The target was a bacterial NADPH-dependent FMN reductase-like domain-containing protein.

Target sequence: MKKVIAFGASTSSKSINKQLATFAASLIENAETEVLDLNDFLAPLYSEDEEAKGFSENVKSFKSKLDSADAFIISVAEHNGNFTSAFLNLYDWTSRLDRNIFGDKPVLLMSTSPGGRAASSAFGIAKAGFPHMGAQIVAEYSLGTFYDNFSDGKISNEEESNKLLVEVKKLQSKL

Starting binder sequence: RLTADELIARAEYFLDNDEDPEQALATLEEILAQARASGDPEERAELMDAYRRYKPYLEAWRRSR

In silico complex, binder last:
Amino acid sequence: MKKVIAFGASTSSKSINKQLATFAASLIENAETEVLDLNDFLAPLYSEDEEAKGFSENVKSFKSKLDSADAFIISVAEHNGNFTSAFLNLYDWTSRLDRNIFGDKPVLLMSTSPGGRAASSAFGIAKAGFPHMGAQIVAEYSLGTFYDNFSDGKISNEEESNKLLVEVKKLQSKL
Amino acid sequence: RLTADELIARAEYFLDNDEDPEQALATLEEILAQARASGDPEERAELMDAYRRYKPYLEAWRRSR
Repeated sequence: MKKVIAFGASTSSKSINKQLATFAASLIENAETEVLDLNDFLAPLYSEDEEAKGFSENVKSFKSKLDSADAFIISVAEHNGNFTSAFLNLYDWTSRLDRNIFGDKPVLLMSTSPGGRAASSAFGIAKAGFPHMGAQIVAEYSLGTFYDNFSDGKISNEEESNKLLVEVKKLQSKL
Repeated sequence: RLTADELIARAEYFLDNDEDPEQALATLEEILAQARASGDPEERAELMDAYRRYKPYLEAWRRSR
């Protein structure tokens, strides 16, 4: 059976991007799904000096999880126009372990925020950068004004929910 | 002192942050305060329009707590 790994690119216990990624994963019909919690993969702040000491078990474990997947659903969170610091750190460490982070596998790239821009800056960074790390971005979805449009574990706006389903189907077609 | 455009852009910047919206709320309060103090009707209208546009998003966040 094919496997989809999903995560929100945040370590917030109330991560709205994890909530969106979890909902998107629930729409997958033809594969096993696993939603990661990035708090399980914390690593020291990346630097060349830290890399010279070796890679932590958490970074290796994260890459091992990604290697087990046939596709990804990733919702990127934004802090101050960038990735969250915790995700950027894990991403930096993982890229040093293996540039081919995503194994040339299909990705549904997503983002959400409390505002109307839906974390478009972080989304853009991911869209430009993830292909260099072995991602095939085959579907995209962003949800603005999260708290107006998402409640009880699902998108509450029918039009937006239908838009996400279309993108999930694109991802499924590449499994 | 920020212009109306700069203050509105700041509110939008912080509304994109994934975390607690304290900075977005503080910026909206600055928008409201600057609108009330403005003697320029065009500036006042612009600031009040932004305040009305973004206040419901923060209210939705508060209800979700």

All structures and binding effects described here were predicted by computation, and none was measured experimentally.

Mutating binder glutamate 19 to isoleucine sharply decreased predicted affinity relative to the starting design, which served as the template. The loop glutamate had rested against target His79, whereas the variant could not be placed reliably on the target. A branched, hydrophobic side chain may have suited this loop poorly.

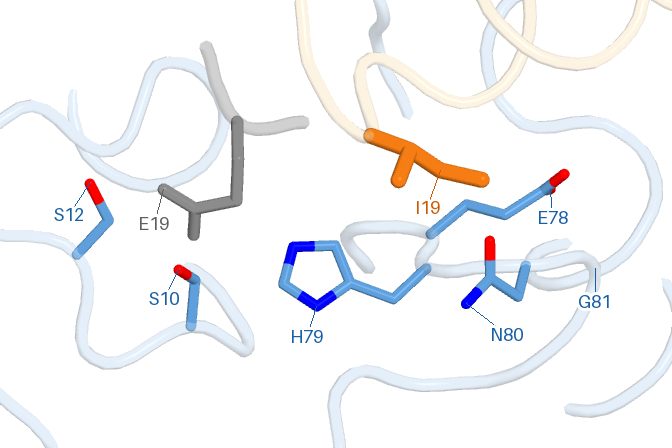
Glutamate 19 (gray) to isoleucine (orange), overlaid on the template's pose, with target residues including Glu78, His79 and Asn80 in blue. Dashes in these pictures mark polar contacts in a single prediction; the text follows the consensus of the predictions, so the two can differ.

The mutation of aspartate 16 to glutamine, in the binder's first helix, was predicted to be severely damaging. Despite lying near the like charge of target Glu78, the aspartate had formed a salt bridge with target Arg117 and hydrogen bonds to target Ser113 and the backbone of Ala118 and Ala119. No dependable binding mode emerged with glutamine, which was probably unable to sustain this network with its longer, neutral side chain.

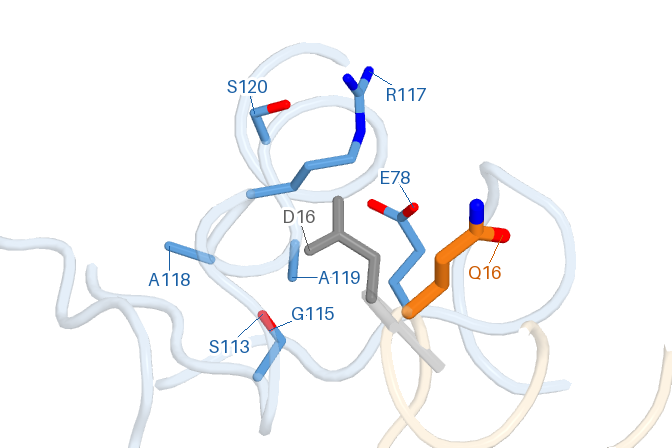
Aspartate 16 to glutamine, beside target Ser113, Arg117, Ala118 and Ala119.

Changing glutamate 19 to serine was predicted to be tolerated, with no clear gain, so the template was retained. Serine only grazed target His79, and binder Asp18 lost its packing against target Ala77. Close contact between position 19 and the histidine therefore seemed dispensable, and polarity may have mattered more than length.

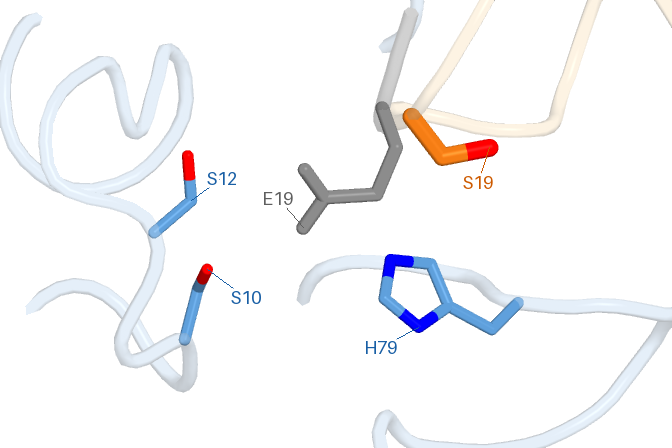
Glutamate 19 to serine, with target Ser10, Ser12 and His79.

A variant changing glutamate 12 to alanine, in the first helix, was inferior by the score. The glutamate had only brushed target Arg117, and alanine made no consistent contact, yet the binder shifted. Its Phe14 settled against target Pro114 and Tyr147, while its Tyr13 stopped packing against target Asn80 and its Asp16 lost the hydrogen bond to target Ser113. The glutamate may have helped orient the helix indirectly.

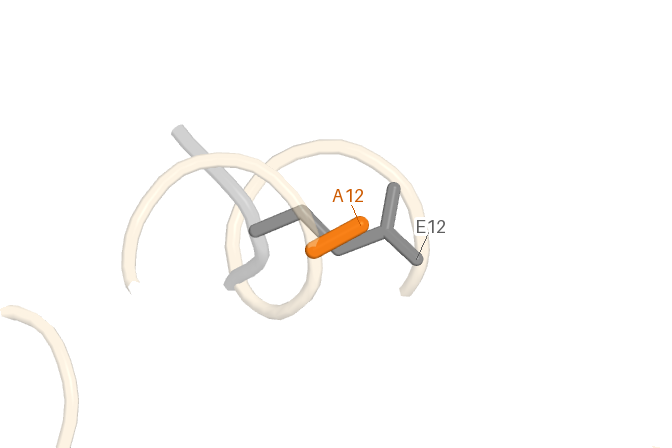
Glutamate 12 to alanine, with the template overlaid on the variant's pose and no target residue near enough to draw.

Converting loop aspartate 18 to methionine was predicted to destabilize the complex greatly. The aspartate had hydrogen-bonded to target Ser10 and Asn17, lain against target Ala77 and paired its backbone with that of target Glu78. The variant had no convincing placement, suggesting that this polar site could not accommodate a long, nonpolar side chain.

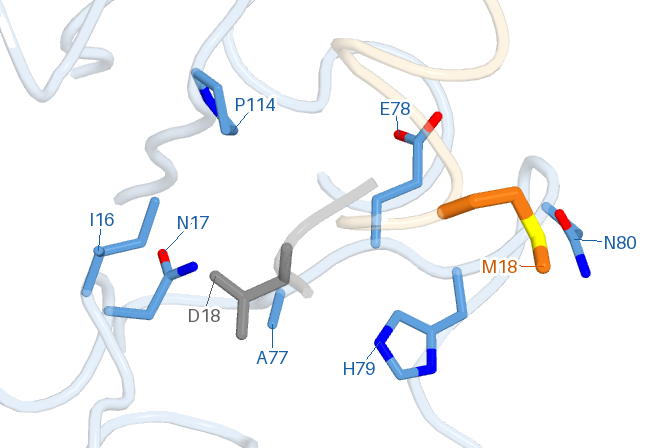
Aspartate 18 to methionine, overlaid on the template's pose, with target Asn17, Ala77 and Glu78.

With aspartate 16 mutated to histidine, predicted affinity decreased steeply, and the binder's position became uncertain. Like glutamine, histidine is larger than aspartate and lacks its negative charge, so hydrogen-bonding ability alone appeared insufficient beside target Ser113 and Arg117.

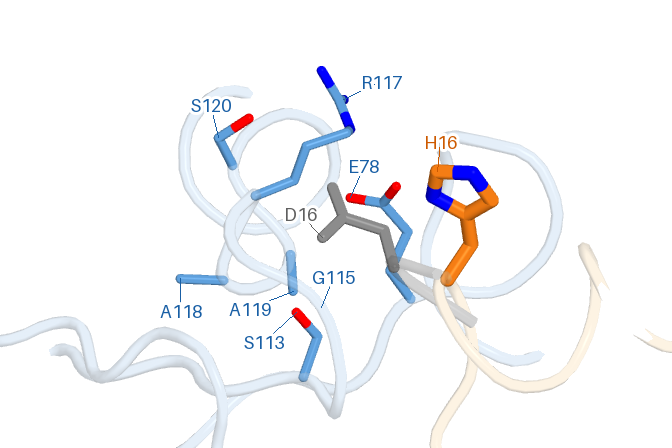
Aspartate 16 to histidine, near target Glu78, Ser113 and Arg117.

Mutating leucine 15 to methionine, in the first helix, increased predicted affinity, and this variant became the template. Methionine kept the backbone hydrogen bond with target Gly115 and added packing against that residue, perhaps because an unbranched chain could lie closer to the glycine. Elsewhere, binder Tyr57 gained hydrogen bonds to the backbone of target Pro114 and Tyr147, while binder Ala60 lost its packing against the latter.

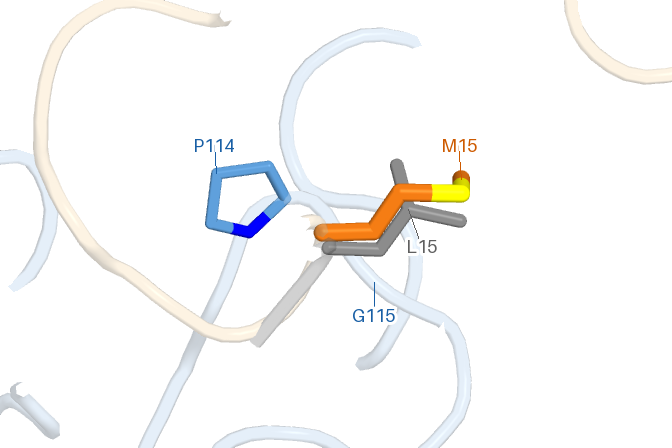
Leucine 15 to methionine, beside target Pro114 and Gly115.

Changing the new methionine 15 to glutamine gave a variant far inferior by the score. The defined contact with target Gly115 gave way to an unresolved binding mode. Because the two side chains are similar in size, the result pointed to a need for hydrophobic character.

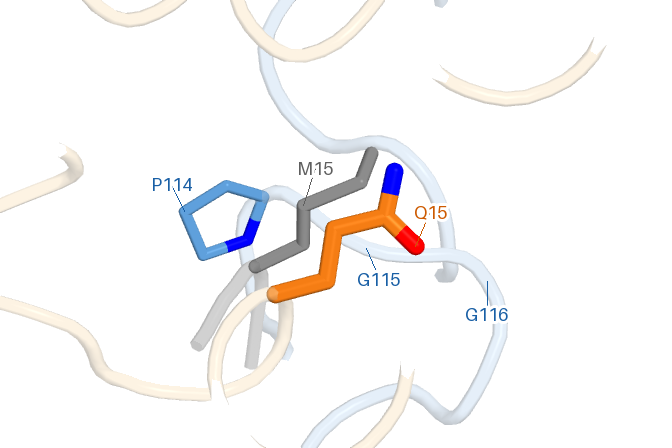
Methionine 15 to glutamine, with target Pro114, Gly115 and Gly116.

The mutation of aspartate 16 to histidine, repeated on the Met15 template, was predicted to be highly damaging. Again no reliable complex was obtained. The added methionine packing apparently could not compensate for removing the carboxylate that engaged target Ser113, Arg117 and Ala118.

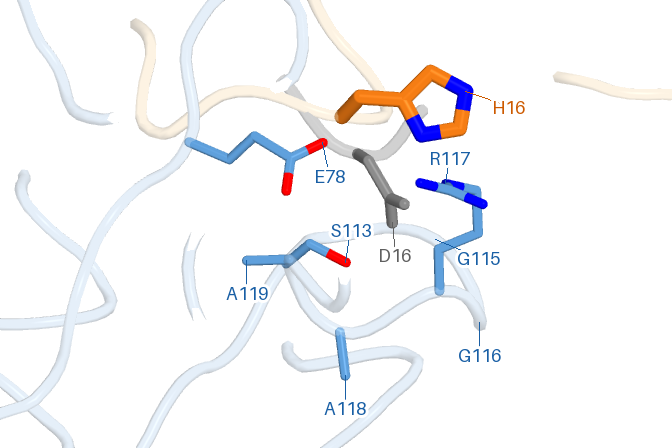
Aspartate 16 to histidine on the Met15 template, near target Ser113, Arg117 and Ala118.

Mutation of methionine 15 to serine caused a large decrease in predicted affinity. Serine preserved the backbone hydrogen bond with target Gly115 but not the packing, and binder Tyr57 lost contacts with target Tyr147 and Asp148. Together with leucine and glutamine, this suggested that position 15 needed a sizeable nonpolar side chain.

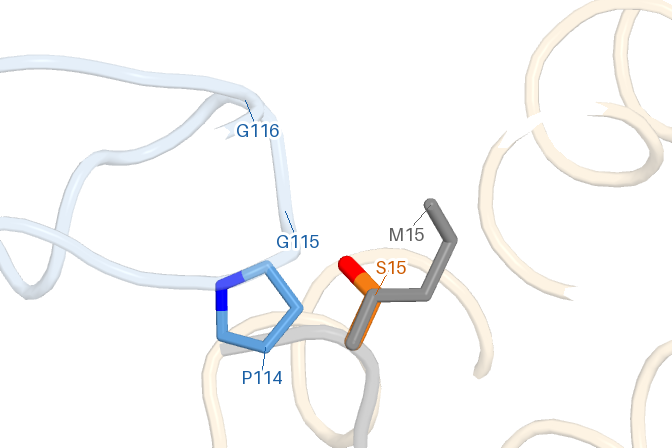
Methionine 15 to serine, alongside target Pro114, Gly115 and Gly116.

In the third helix, changing tryptophan 61 to phenylalanine was predicted to destabilize the complex. Both rings lay against target Pro114 and Tyr147, although binder Tyr57 lost its hydrogen bonds to their backbones in the variant. The broader tryptophan ring may have covered this proline and tyrosine surface more fully.

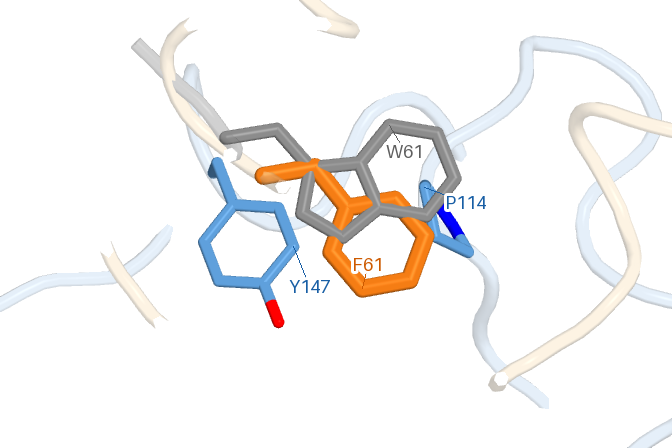
Tryptophan 61 to phenylalanine, with target Pro114 and Tyr147.

Predicted affinity for the phenylalanine 14 to tyrosine variant decreased markedly. This first-helix phenylalanine had made only glancing contact with target Asn80, yet adding a hydroxyl left the binder without a credible placement. The contacts did not explain so large an effect.

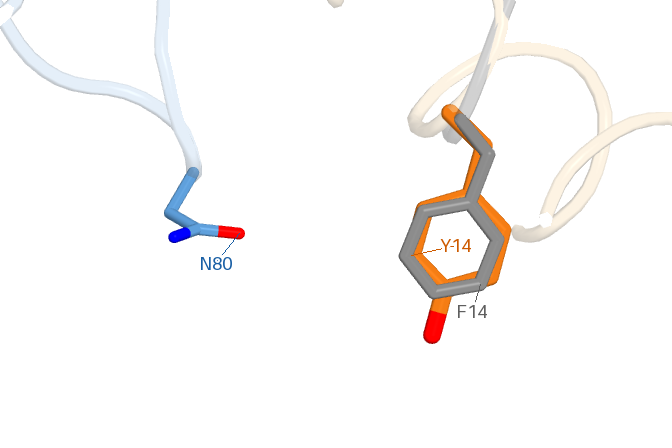
Phenylalanine 14 to tyrosine, near target Asn80.

Mutating aspartate 18 to glycine was predicted to be very damaging. In this template, the aspartate had packed against target Ile16, with its backbone hydrogen-bonded to target Glu78 and His79. Glycine scarcely reached target Ile16 and Pro114, and the binder moved, breaking the contacts of its Tyr13 with target Asn80. Given the methionine result, the loop probably depended on a compact polar side chain to hold its position.

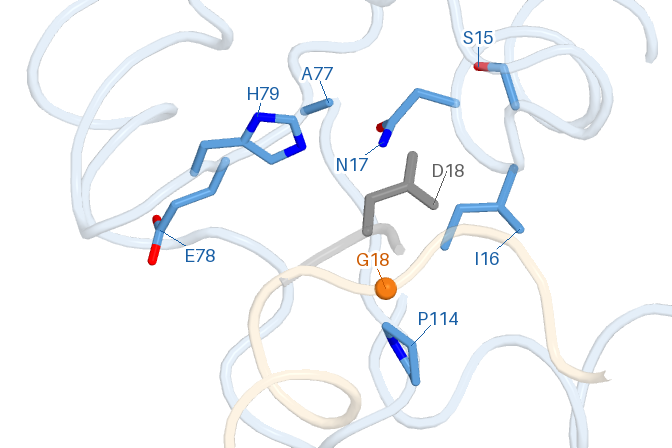
Aspartate 18 to glycine, with target Ile16, Glu78, His79 and Pro114.

The third-helix mutation of tyrosine 57 to isoleucine was predicted to be advantageous and was carried forward. Isoleucine retained packing against target Thr145 but gave up the tyrosine's contacts with target Pro114, Tyr147 and Asp148, hydrogen bonds included. Meanwhile, binder Asp16 gained a hydrogen bond to the backbone of target Ala119, and binder Arg65 gained one to target Tyr147. The smaller residue may have allowed the rest of the interface to seat better.

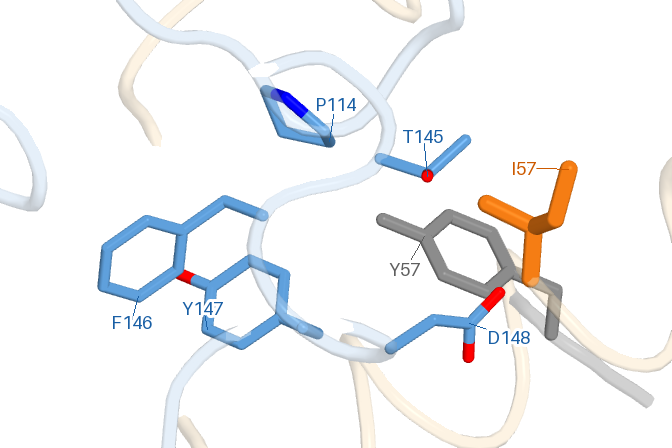
Tyrosine 57 to isoleucine, beside target Pro114, Thr145, Tyr147 and Asp148.

Changing proline 56 to arginine, in the same helix, produced a variant inferior by the score. Proline had made no lasting target contact, whereas arginine formed a salt bridge with target Asp148. However, binder Asp18 lost a hydrogen bond to the backbone of target Ile16, and binder Asp16 and Arg65 lost packing against target Glu78 and Lys14, respectively. These losses may have outweighed the new charge pair.

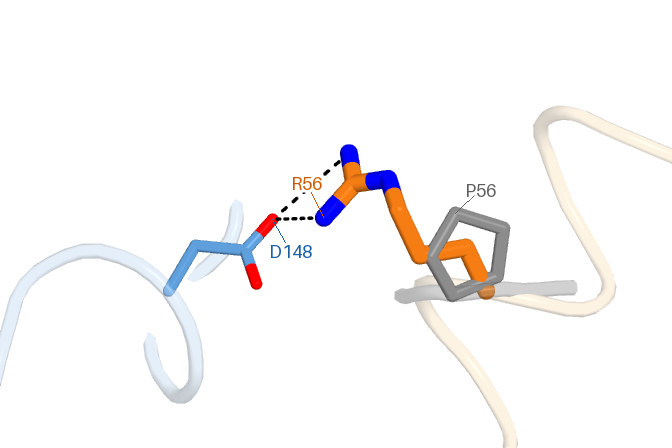
Proline 56 to arginine, with target Asp148.

Mutating serine 64 to histidine, at the end of the third helix, was predicted to stabilize the complex, and the variant became the template. Both residues packed against target Tyr147, but the histidine ring plausibly offered it a broader surface. Neighboring binder Arg65 also gained packing against that tyrosine and a hydrogen bond to target Ser12.

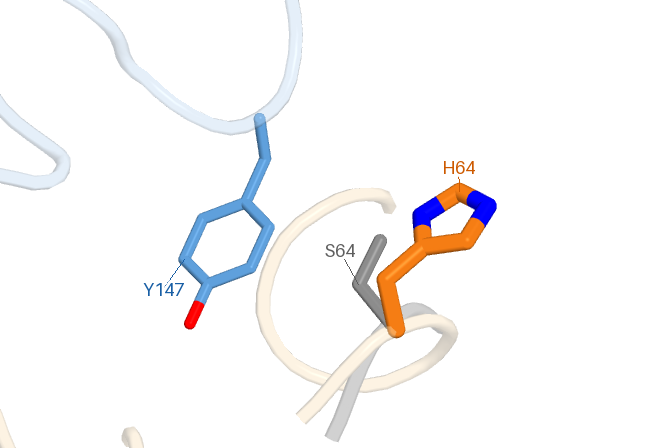
Serine 64 to histidine, beside target Tyr147.

The best design thus combined leucine 15 to methionine, tyrosine 57 to isoleucine and serine 64 to histidine. It was far superior to the starting design by the score, and its interface was modelled with confidence.

Final binder sequence: RLTADELIARAEYFMDNDEDPEQALATLEEILAQARASGDPEERAELMDAYRRYKPILEAWRRHR

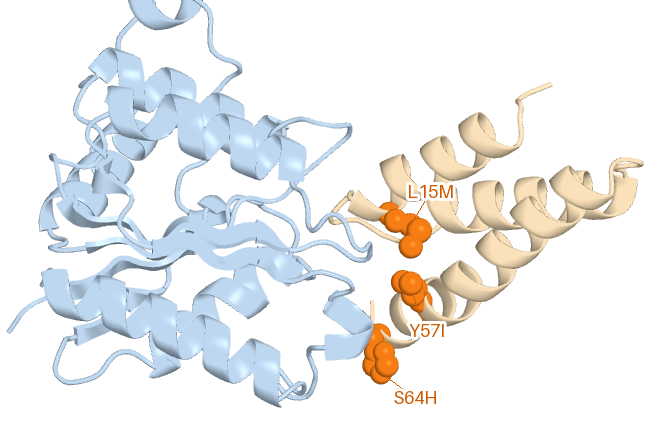
The final complex, with the target in pale blue, the binder in pale orange and the mutated side chains as orange spheres.

Overall, the predictions favored a binder anchored by two short carboxylates: Asp16 at target Ser113, Arg117 and the adjoining backbone, and Asp18 among target Ser15, Ile16, Asn17 and Glu78. Binder Tyr13 and Asn17, which were never varied, hydrogen-bonded to target Asn80. Around this polar center, the preferred binder residues were a flexible, hydrophobic Met15 against target Gly115, the rings of Trp61 and His64 against target Tyr147 with support from Arg65, and isoleucine rather than tyrosine at position 57. The predictions argued against replacing either aspartate, making position 15 polar or shrinking the ring at position 61. They also disfavored Ala12, Tyr14, Ile19 and Arg56 in the binder, even though the original residues there had made little or no contact with the target.